Interviewer: What surface does this antibody Fv cover?

Designer: A mostly helical face of the pyrin domain of myeloid cell nuclear differentiation antigen from Macaca fascicularis. A tyrosine and several aliphatic side chains form a hydrophobic patch there, with acidic residues around its edge. None of the binders here has been made or assayed; structures and outcomes alike are predictions.

Interviewer: The target sequence is: MANEYKKILLLKGLELMDEYHFIIIKSLLAYDLGLTTKMQEEYNRIKISDLMEKKFQGVACVDKLIELAKDMPPLKNLVNNLRKERSK

The starting design is: VH: QLQLQESGPGLVKPSETLTLTCTVSGGSIRTRNQSWVWIRQPPGKGLEWIGHIDHKGNTYYNPSLKSRVTVSVDTSKNQFSLKLNSVAATDTALYYCARLVSTGDLFGFDIWGQGTLVTVSS VL: QSALTQPASVSGSPGQSITISCTGTSSNIGALDFVSWYQQHPGKAPELMIYKTSKRPSGVSDRFSGSKSGNTASLTISGLQAEDEADYYCSSLDTSGNWVFGGGTKLTVL

Backbone model:
Amino acid sequence: MANEYKKILLLKGLELMDEYHFIIIKSLLAYDLGLTTKMQEEYNRIKISDLMEKKFQGVACVDKLIELAKDMPPLKNLVNNLRKERSK
Amino acid sequence: QLQLQESGPGLVKPSETLTLTCTVSGGSIRTRNQSWVWIRQPPGKGLEWIGHIDHKGNTYYNPSLKSRVTVSVDTSKNQFSLKLNSVAATDTALYYCARLVSTGDLFGFDIWGQGTLVTVSS
Amino acid sequence: QSALTQPASVSGSPGQSITISCTGTSSNIGALDFVSWYQQHPGKAPELMIYKTSKRPSGVSDRFSGSKSGNTASLTISGLQAEDEADYYCSSLDTSGNWVFGGGTKLTVL
């Protein structure tokens, strides 16, 4: 159960995101996840997905990514697919 | 050494379309994690991001200019271009092309062209 | 104006330290760690001095340092030298992925 939403977050979200947007998303998450500048440089998509699932738990980890990405026009299709996947 | 050079007209009439081209030498415009940027500086004023295009062809535009601006790439010539429609006197500026690098090691506009002055006048 | 607010000018004497401020909002500097600083000498293109708020590109002197607190970023130049006389611009991403700039600060070395 808990891992299903982490898999959506990772495989349908963070892994499909280019490096440019992933770097921006890590900065937006820094306060909520307690990310230092060094952690932002070192942490990959897998580690960030782990931290997000632990912090926000369940479907809320997917909804957090949607919240951060929805105002970035190049991520529109990613956001739409995440909304569909989380409803399954 | 990666270098960028702007080219295009120095004078454009109001309501016409401004077209500028940036030639990239010493590197490929297709390089991963690099994007190609237009930035302008009106006389005596600060810098304004116009827009950029990434290595996959996705475009990103300043919302204040989005209705008038197009950025494109010609990979066969290793060039990228700016088209700004319906120019007015307020579009008079020094226009720069630049490289945006987006890696874990560097994130910003690290290489700029020399700039080309465009005057919008009758 | 400009989305980010900088003082119009600052001055200092050789050997001193000076600080240039850059104030934005909770939707740019307050939300993200993507403050950059650019140095522009007269008639030249801008040069990247600081990125990601506090990082220096290779080849930039460690006399230049960057930081932020809340919605305000700062560029500090220590051991001020005559060649530091230039215009300085801050920039940031905002939460919509747009790049915004400050209006610039003229640094005079007296």

Numbering is sequential along each chain, with no antibody scheme. Binder residues carry VH or VL, and target residues have no prefix. What does VL A31N do?

Designer: VL A31, in CDR-L1, grazes S27 and L28. The variant is a poorer predicted binder, so the starting design stays. Asparagine grazes only S27, while VL T95 meets L28. A polar amide may be a poor neighbour for that leucine.

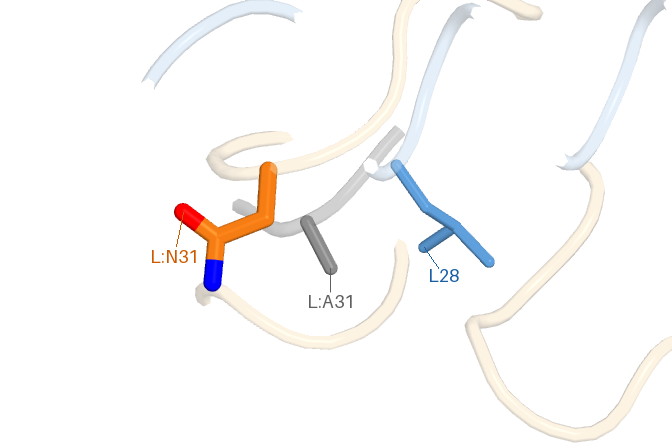
VL A31N is shown near L28, with the old side chain gray, the new one orange and the target's residues blue. Only one of the repeated predictions is pictured each time, with dashes for its possible hydrogen bonds; the text counts only contacts that most of the models share.

Interviewer: And VH K56N, in CDR-H2?

Designer: The lysine has no lasting contact with the target. This is probably a poorer predicted binder, and it is set aside. Asparagine makes no lasting contact either. Elsewhere, hydrogen bonds form to D18 and T37, and VH D105 approaches the similarly charged E41, but none of this clearly explains the result.

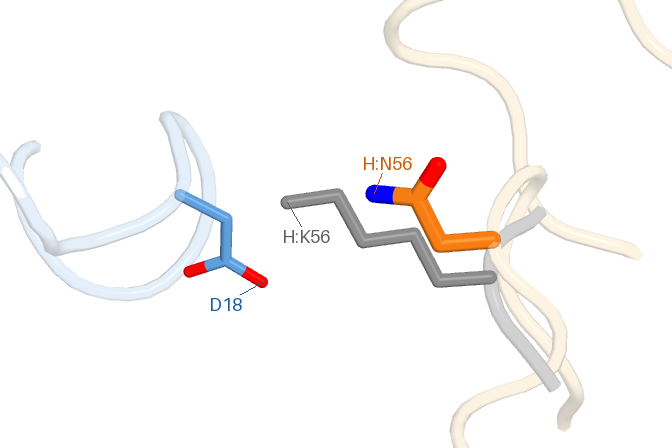
VH K56N is shown with the target's D18.

Interviewer: What about VL L32Y + VL K55R?

Designer: VL L32 in CDR-L1 rests against S27 and L28, and VL K55 in CDR-L2 forms a salt bridge with E41. Predicted binding is about the same, so neither substitution is kept. Tyrosine covers I24 and L28, and arginine preserves the bridge, so the pair seems to trade like for like.

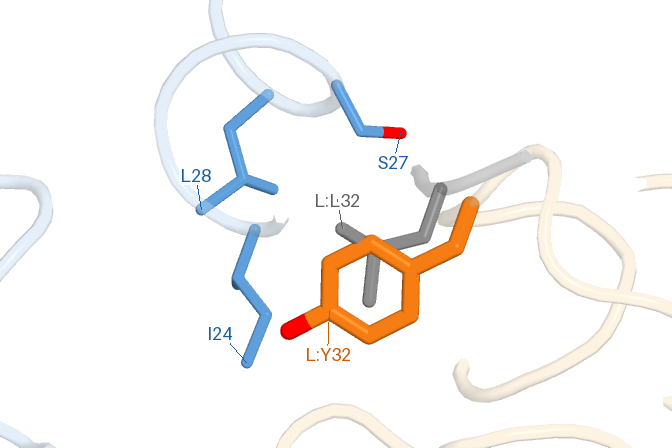
VL L32Y is shown with I24, S27 and L28.

Interviewer: VH Y60, in CDR-H2, lies against Y20, H21 and P74. What happens with VH Y60T?

Designer: It gives a better predicted binder, which becomes the best design so far. Threonine only brushes those residues, and the packing around them rearranges. VH H52 and VH L106 settle against Y20, VH S102 leaves it, and VH F107 leaves both Y20 and I23. Removing the large ring may let the heavy-chain loops fit more comfortably, even though VH D105 now sits near E41.

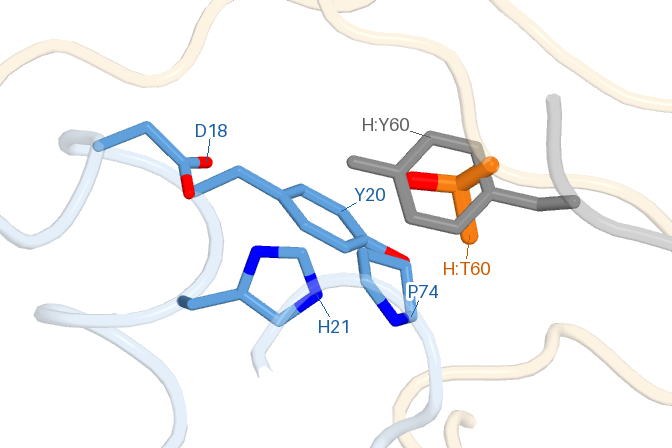
VH Y60T is shown with D18, Y20, H21 and P74.

Interviewer: With that threonine in place, how does VL G97V fare?

Designer: This CDR-L3 glycine hydrogen-bonds to Y20 through its backbone. Valine makes a poorer predicted binder and is not kept. It contacts Y20 and M72 in place of that bond, while VH F107 replaces VH L106 against Y20 and I23. In this setting, the added hydrophobic contact may not repay the lost bond and extra bulk.

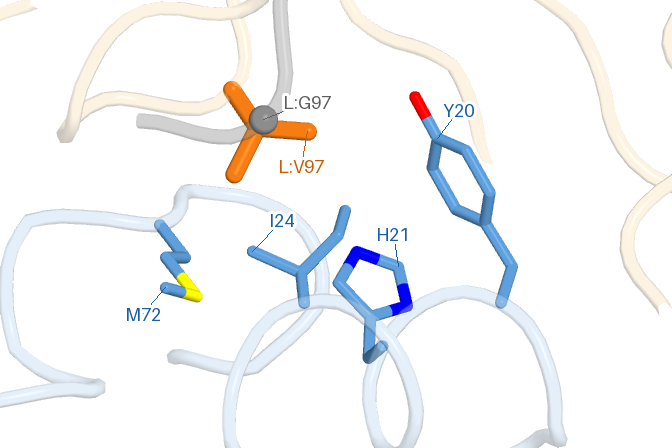
VL G97V is shown with Y20, H21, I24 and M72.

Interviewer: What about VH G104H + VL S96W, in CDR-H3 and CDR-L3?

Designer: The backbone of VH G104 hydrogen-bonds to E19, and VL S96 bonds to the backbone of D71. Together the substitutions yield a poorer predicted binder, and both are dropped. Histidine bonds to E19 and reaches I23 and E41, while tryptophan leans on D71 without the serine's bond. Crowding or that missing bond could be responsible, but neither substitution can be singled out.

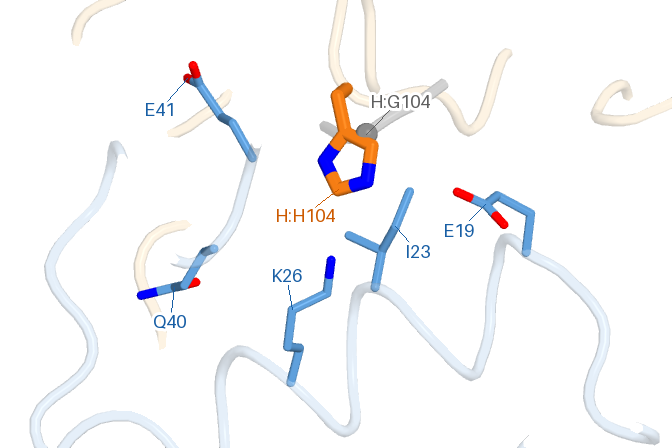
VH G104H is shown with E19, I23, K26, Q40 and E41.

Interviewer: And VL K52L?

Designer: This CDR-L2 lysine skims T37 and Q40. The variant is a comparable predicted binder and is not adopted. Leucine has no stable contact, and the bridge from VL K55 to E41 disappears. New contacts from VH L106 to I24 and VL T95 to L28 may compensate.

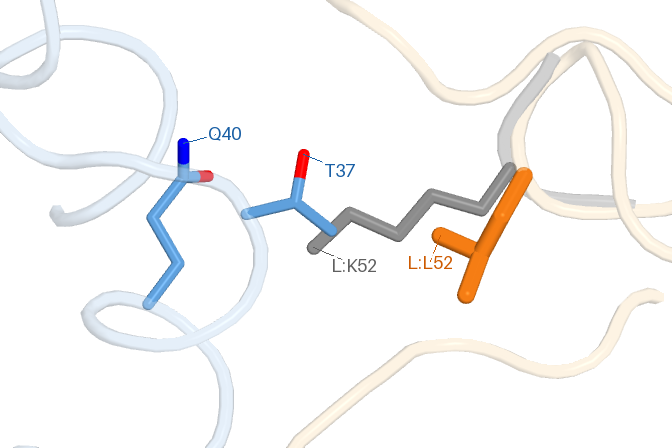
VL K52L is shown with T37 and Q40.

Interviewer: VH D105, in CDR-H3, holds a negative charge near E41. What does VH D105G do?

Designer: Predicted binding hardly moves, so aspartate stays. Glycine removes the like-charge pairing and just grazes E41. The repulsion may cost little, or the accompanying rearrangement of the loop may cancel any relief.

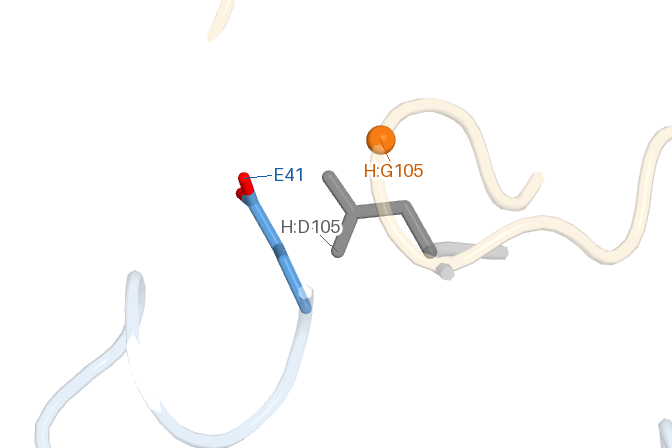
VH D105G is shown near E41, with the old binder laid onto the new pose.

Interviewer: How about VL K55Y, at the lysine that bridges to E41?

Designer: It is neither a better nor a poorer predicted binder, and lysine remains. Tyrosine gives up the bridge and lies against T37, while VH N58 meets D18 and VL W99 adds packing with Y20. The bridge appears replaceable.

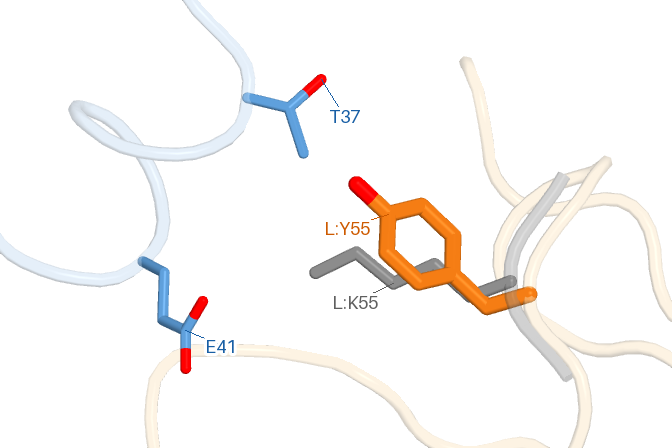
VL K55Y is shown with T37 and E41.

Interviewer: What does VL W99F do?

Designer: The CDR-L3 tryptophan hydrogen-bonds to Y20. With phenylalanine, the design is a poorer predicted binder, so tryptophan stays. The new ring still touches Y20 but has no NH to donate a hydrogen bond, which likely explains the loss. The heavy chain also shifts, bringing VH R32 into a salt bridge with E19 but close to the positive R45.

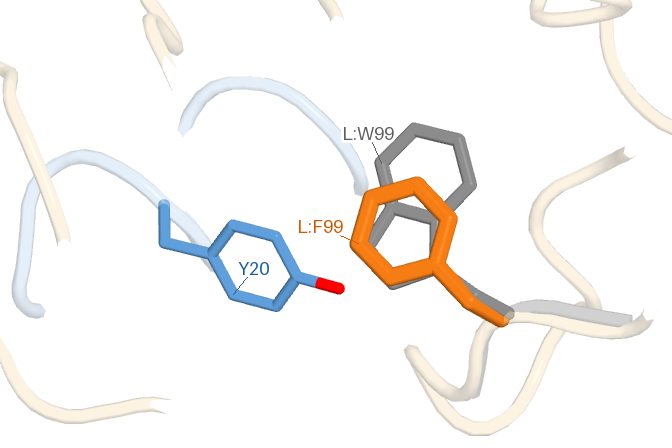
VL W99F is shown with the target's Y20.

Interviewer: VH D105R reverses the charge of the aspartate near E41. What follows?

Designer: An equivalent predicted binder, which is not carried forward. Arginine makes only glancing contact with E41 and no salt bridge. Since aspartate, glycine and arginine fare alike, charge seems to matter little here.

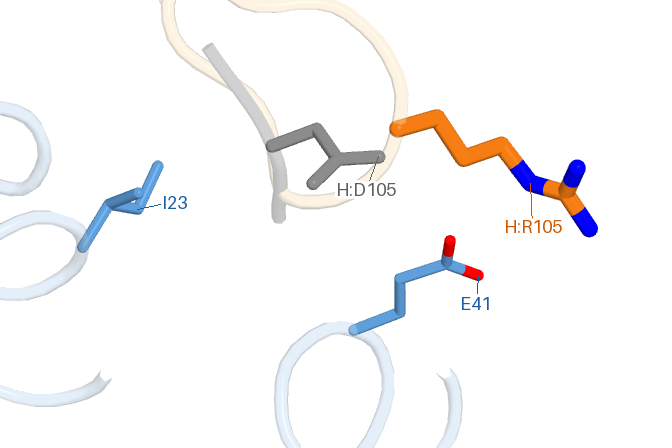
VH D105R is shown with I23 and E41.

Interviewer: And VL F34L + VL G97V?

Designer: VL F34, in CDR-L1, sits against I23 and S27, and VL G97 has its backbone bond to Y20. The pair makes a better predicted binder, and both join VH Y60T in the best design so far. Leucine contacts I24 and S27, valine contacts Y20, I24 and M72, and VH F107 again takes over from VH L106.

Valine alone is unfavorable, so the leucine makes the difference between those two variants. Its smaller side chain may let the light chain settle around I24 and accommodate the valine. How leucine would fare without valine is unknown.

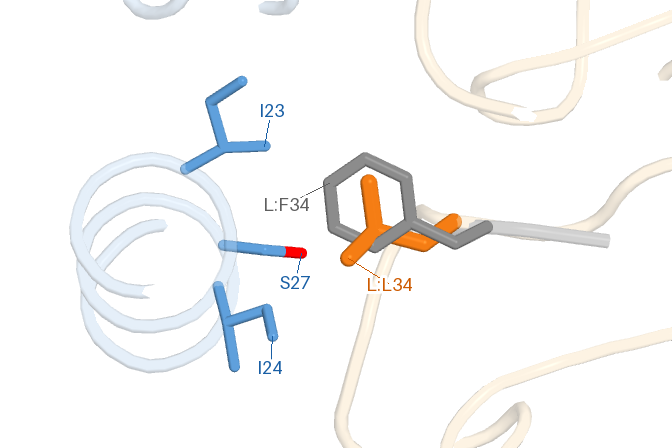
VL F34L is shown with I23, I24 and S27.

Interviewer: On that design, what does VL K55T do?

Designer: The lysine still pairs with E41 beforehand. Predicted binding is essentially unchanged, and threonine is not kept. It scarcely reaches E41, while small contacts appear at D71 and P74. This again suggests that the bridge is dispensable.

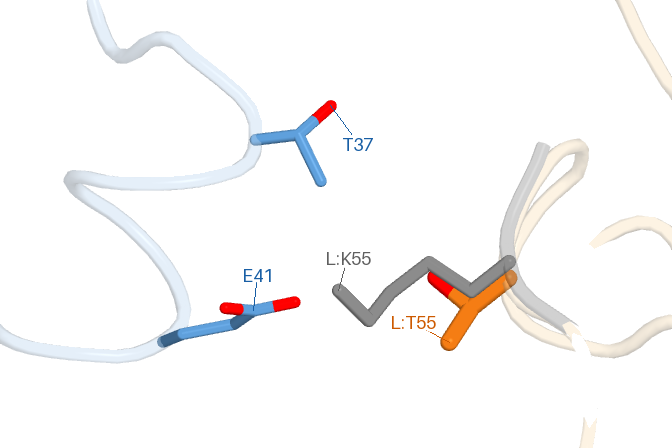
VL K55T is shown with T37 and E41.

Interviewer: VH N33, in CDR-H1, rests on E19. What about VH N33R?

Designer: The result is a similar predicted binder, so asparagine stays. Arginine only brushes E19. Placing an opposite charge nearby apparently achieves little without the geometry for a salt bridge.

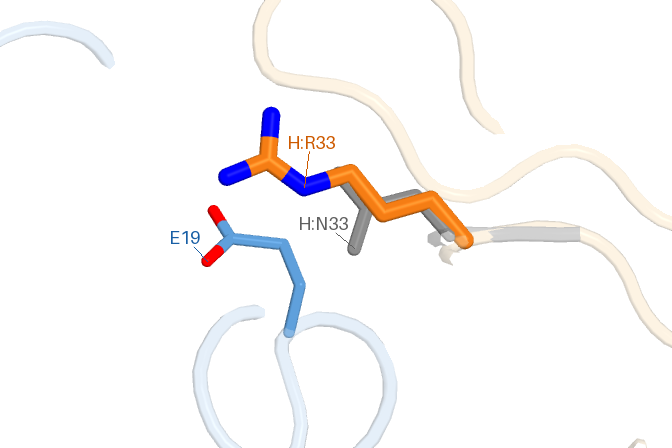
VH N33R is shown with the target's E19.

Interviewer: What happens with VH G104P?

Designer: In the best design so far, this glycine lightly touches E19, I23 and E41. Proline gives a slightly better predicted binder and is carried forward. It grazes E19 and E41, and VL L32 regains contact with S27. With so little new contact, the gain may come from proline restricting the CDR-H3 backbone to a suitable shape.

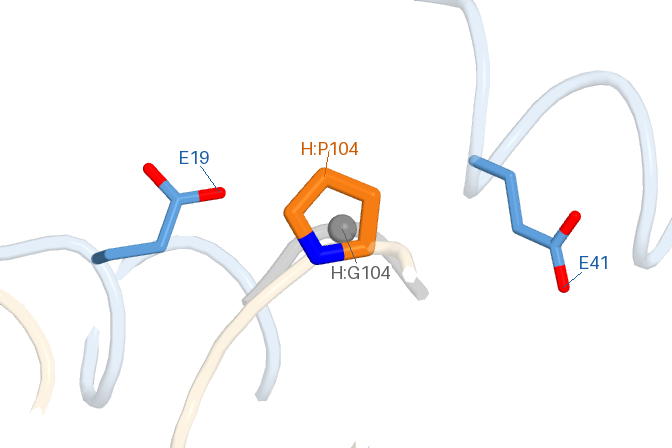
VH G104P is shown with E19 and E41.

Interviewer: And VL S96H?

Designer: The serine now only skims D71. Predicted binding stays level, and serine is retained. Histidine lies more fully against D71, but VH N33 leaves E19 and VH H52 leaves Y20, so gains and losses may balance.

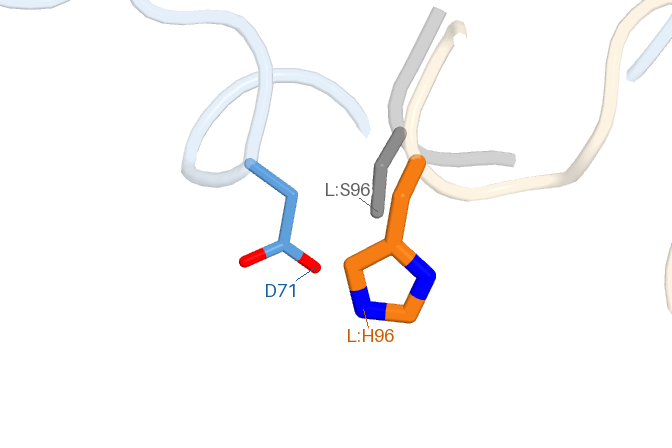
VL S96H is shown with the target's D71.

Interviewer: VH N58, in CDR-H2, just reaches P74. How does VH N58M fare?

Designer: It is about as good a predicted binder, and is not adopted. Methionine makes fuller contact with P74, a reasonable nonpolar match, but extra packing on this target loop seems to add little.

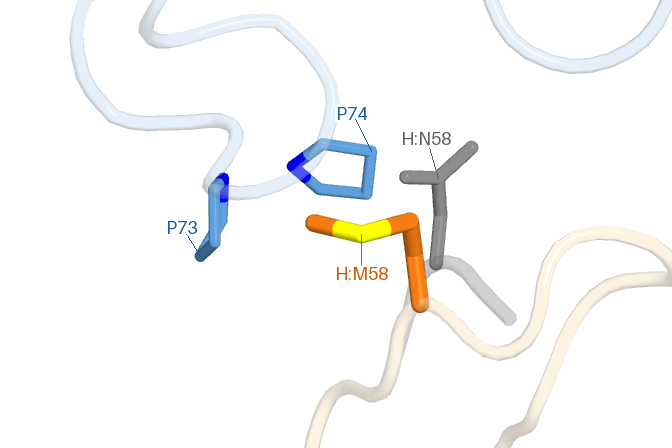
VH N58M is shown with P73 and P74.

Interviewer: What about VH T103H + VL V97F?

Designer: VH T103, in CDR-H3, grazes E19 and I23, while VL V97 sits against Y20, I24 and M72. This variant is a poorer predicted binder, and both substitutions are discarded. Histidine keeps the same faint contacts. Phenylalanine leaves Y20 and spreads over I24, L28, D71 and M72. The ring may be too large for this spot, although the histidine could also contribute.

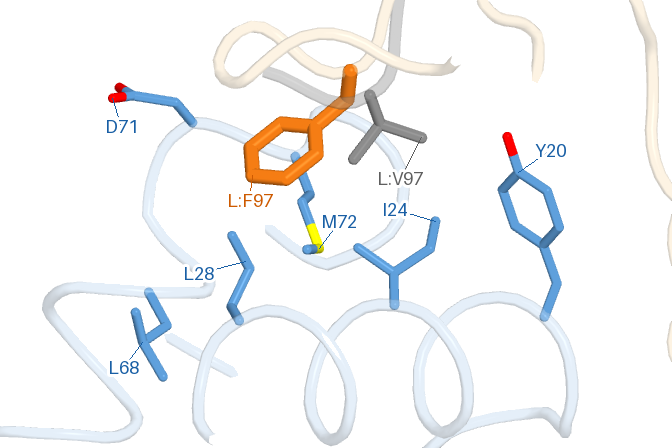
VL V97F is shown with Y20, I24, L28, L68, D71 and M72.

Interviewer: And VL V97A, at that same valine against Y20, I24 and M72?

Designer: A slightly better predicted binder results, and alanine is kept. It touches only M72, and the contacts from VH N33 to E19 and VH H52 to Y20 also go. A methyl group may supply enough hydrophobic contact while being easier to accommodate than a branched side chain.

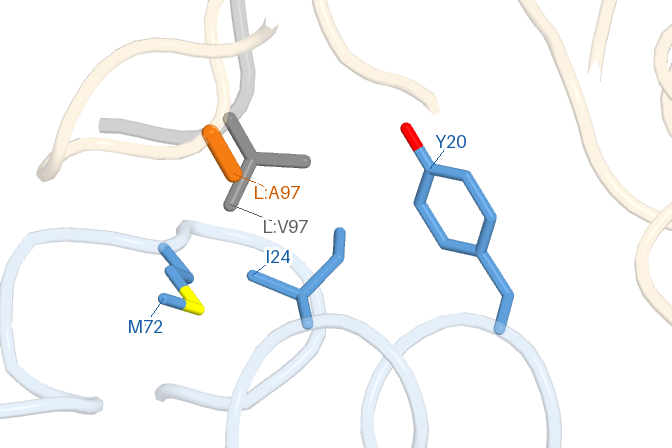
VL V97A is shown with Y20, I24 and M72.

Interviewer: Which design is best overall?

Designer: The one carrying VH Y60T + VH G104P + VL F34L + VL G97A relative to the start. It is a far better predicted binder than the starting design, and its interface is modelled with confidence.

Its sequence is: VH: QLQLQESGPGLVKPSETLTLTCTVSGGSIRTRNQSWVWIRQPPGKGLEWIGHIDHKGNTTYNPSLKSRVTVSVDTSKNQFSLKLNSVAATDTALYYCARLVSTPDLFGFDIWGQGTLVTVSS VL: QSALTQPASVSGSPGQSITISCTGTSSNIGALDLVSWYQQHPGKAPELMIYKTSKRPSGVSDRFSGSKSGNTASLTISGLQAEDEADYYCSSLDTSANWVFGGGTKLTVL

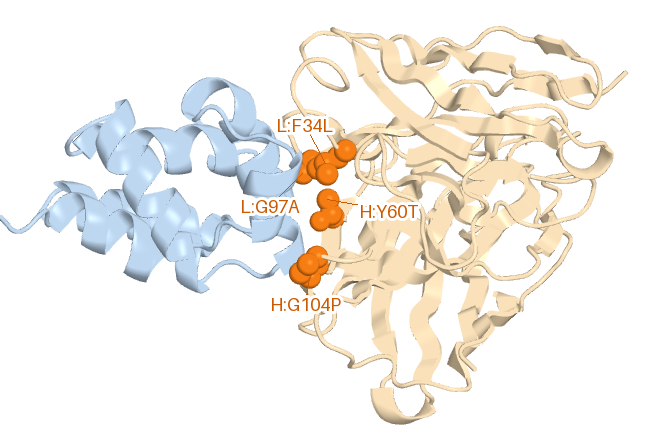
The whole final complex is shown with the target pale blue, the binder pale orange and the side chains that differ from the start as orange spheres.

Interviewer: What does this target want from a binder?

Designer: The predictions favor a well-fitted, largely hydrophobic cover over Y20, I23, I24 and L28. VH L100, VH S102 and VH F107 meet Y20, with the phenylalanine also reaching I23. Leucines at VL 32, VL 34 and VL 93 share the stretch from I23 to L28. Hydrogen bonds accompany that packing, from the VL D33 backbone to S27 and from VL W99 to Y20, where a ring that can donate a bond is preferred.

Around that core, the predictions favor modest side chains: threonine at VH 60, proline at VH 104, and leucine at VL 34 together with alanine at VL 97, facing M72. They argue against asparagine at VL 31 and probably at VH 56, against phenylalanine at VL 99, and against the paired bulky substitutions tried in CDR-H3 and CDR-L3. Changing charges near E19 and E41 makes little predicted difference, so fit over the hydrophobic patch appears to matter more than matching its acidic edge.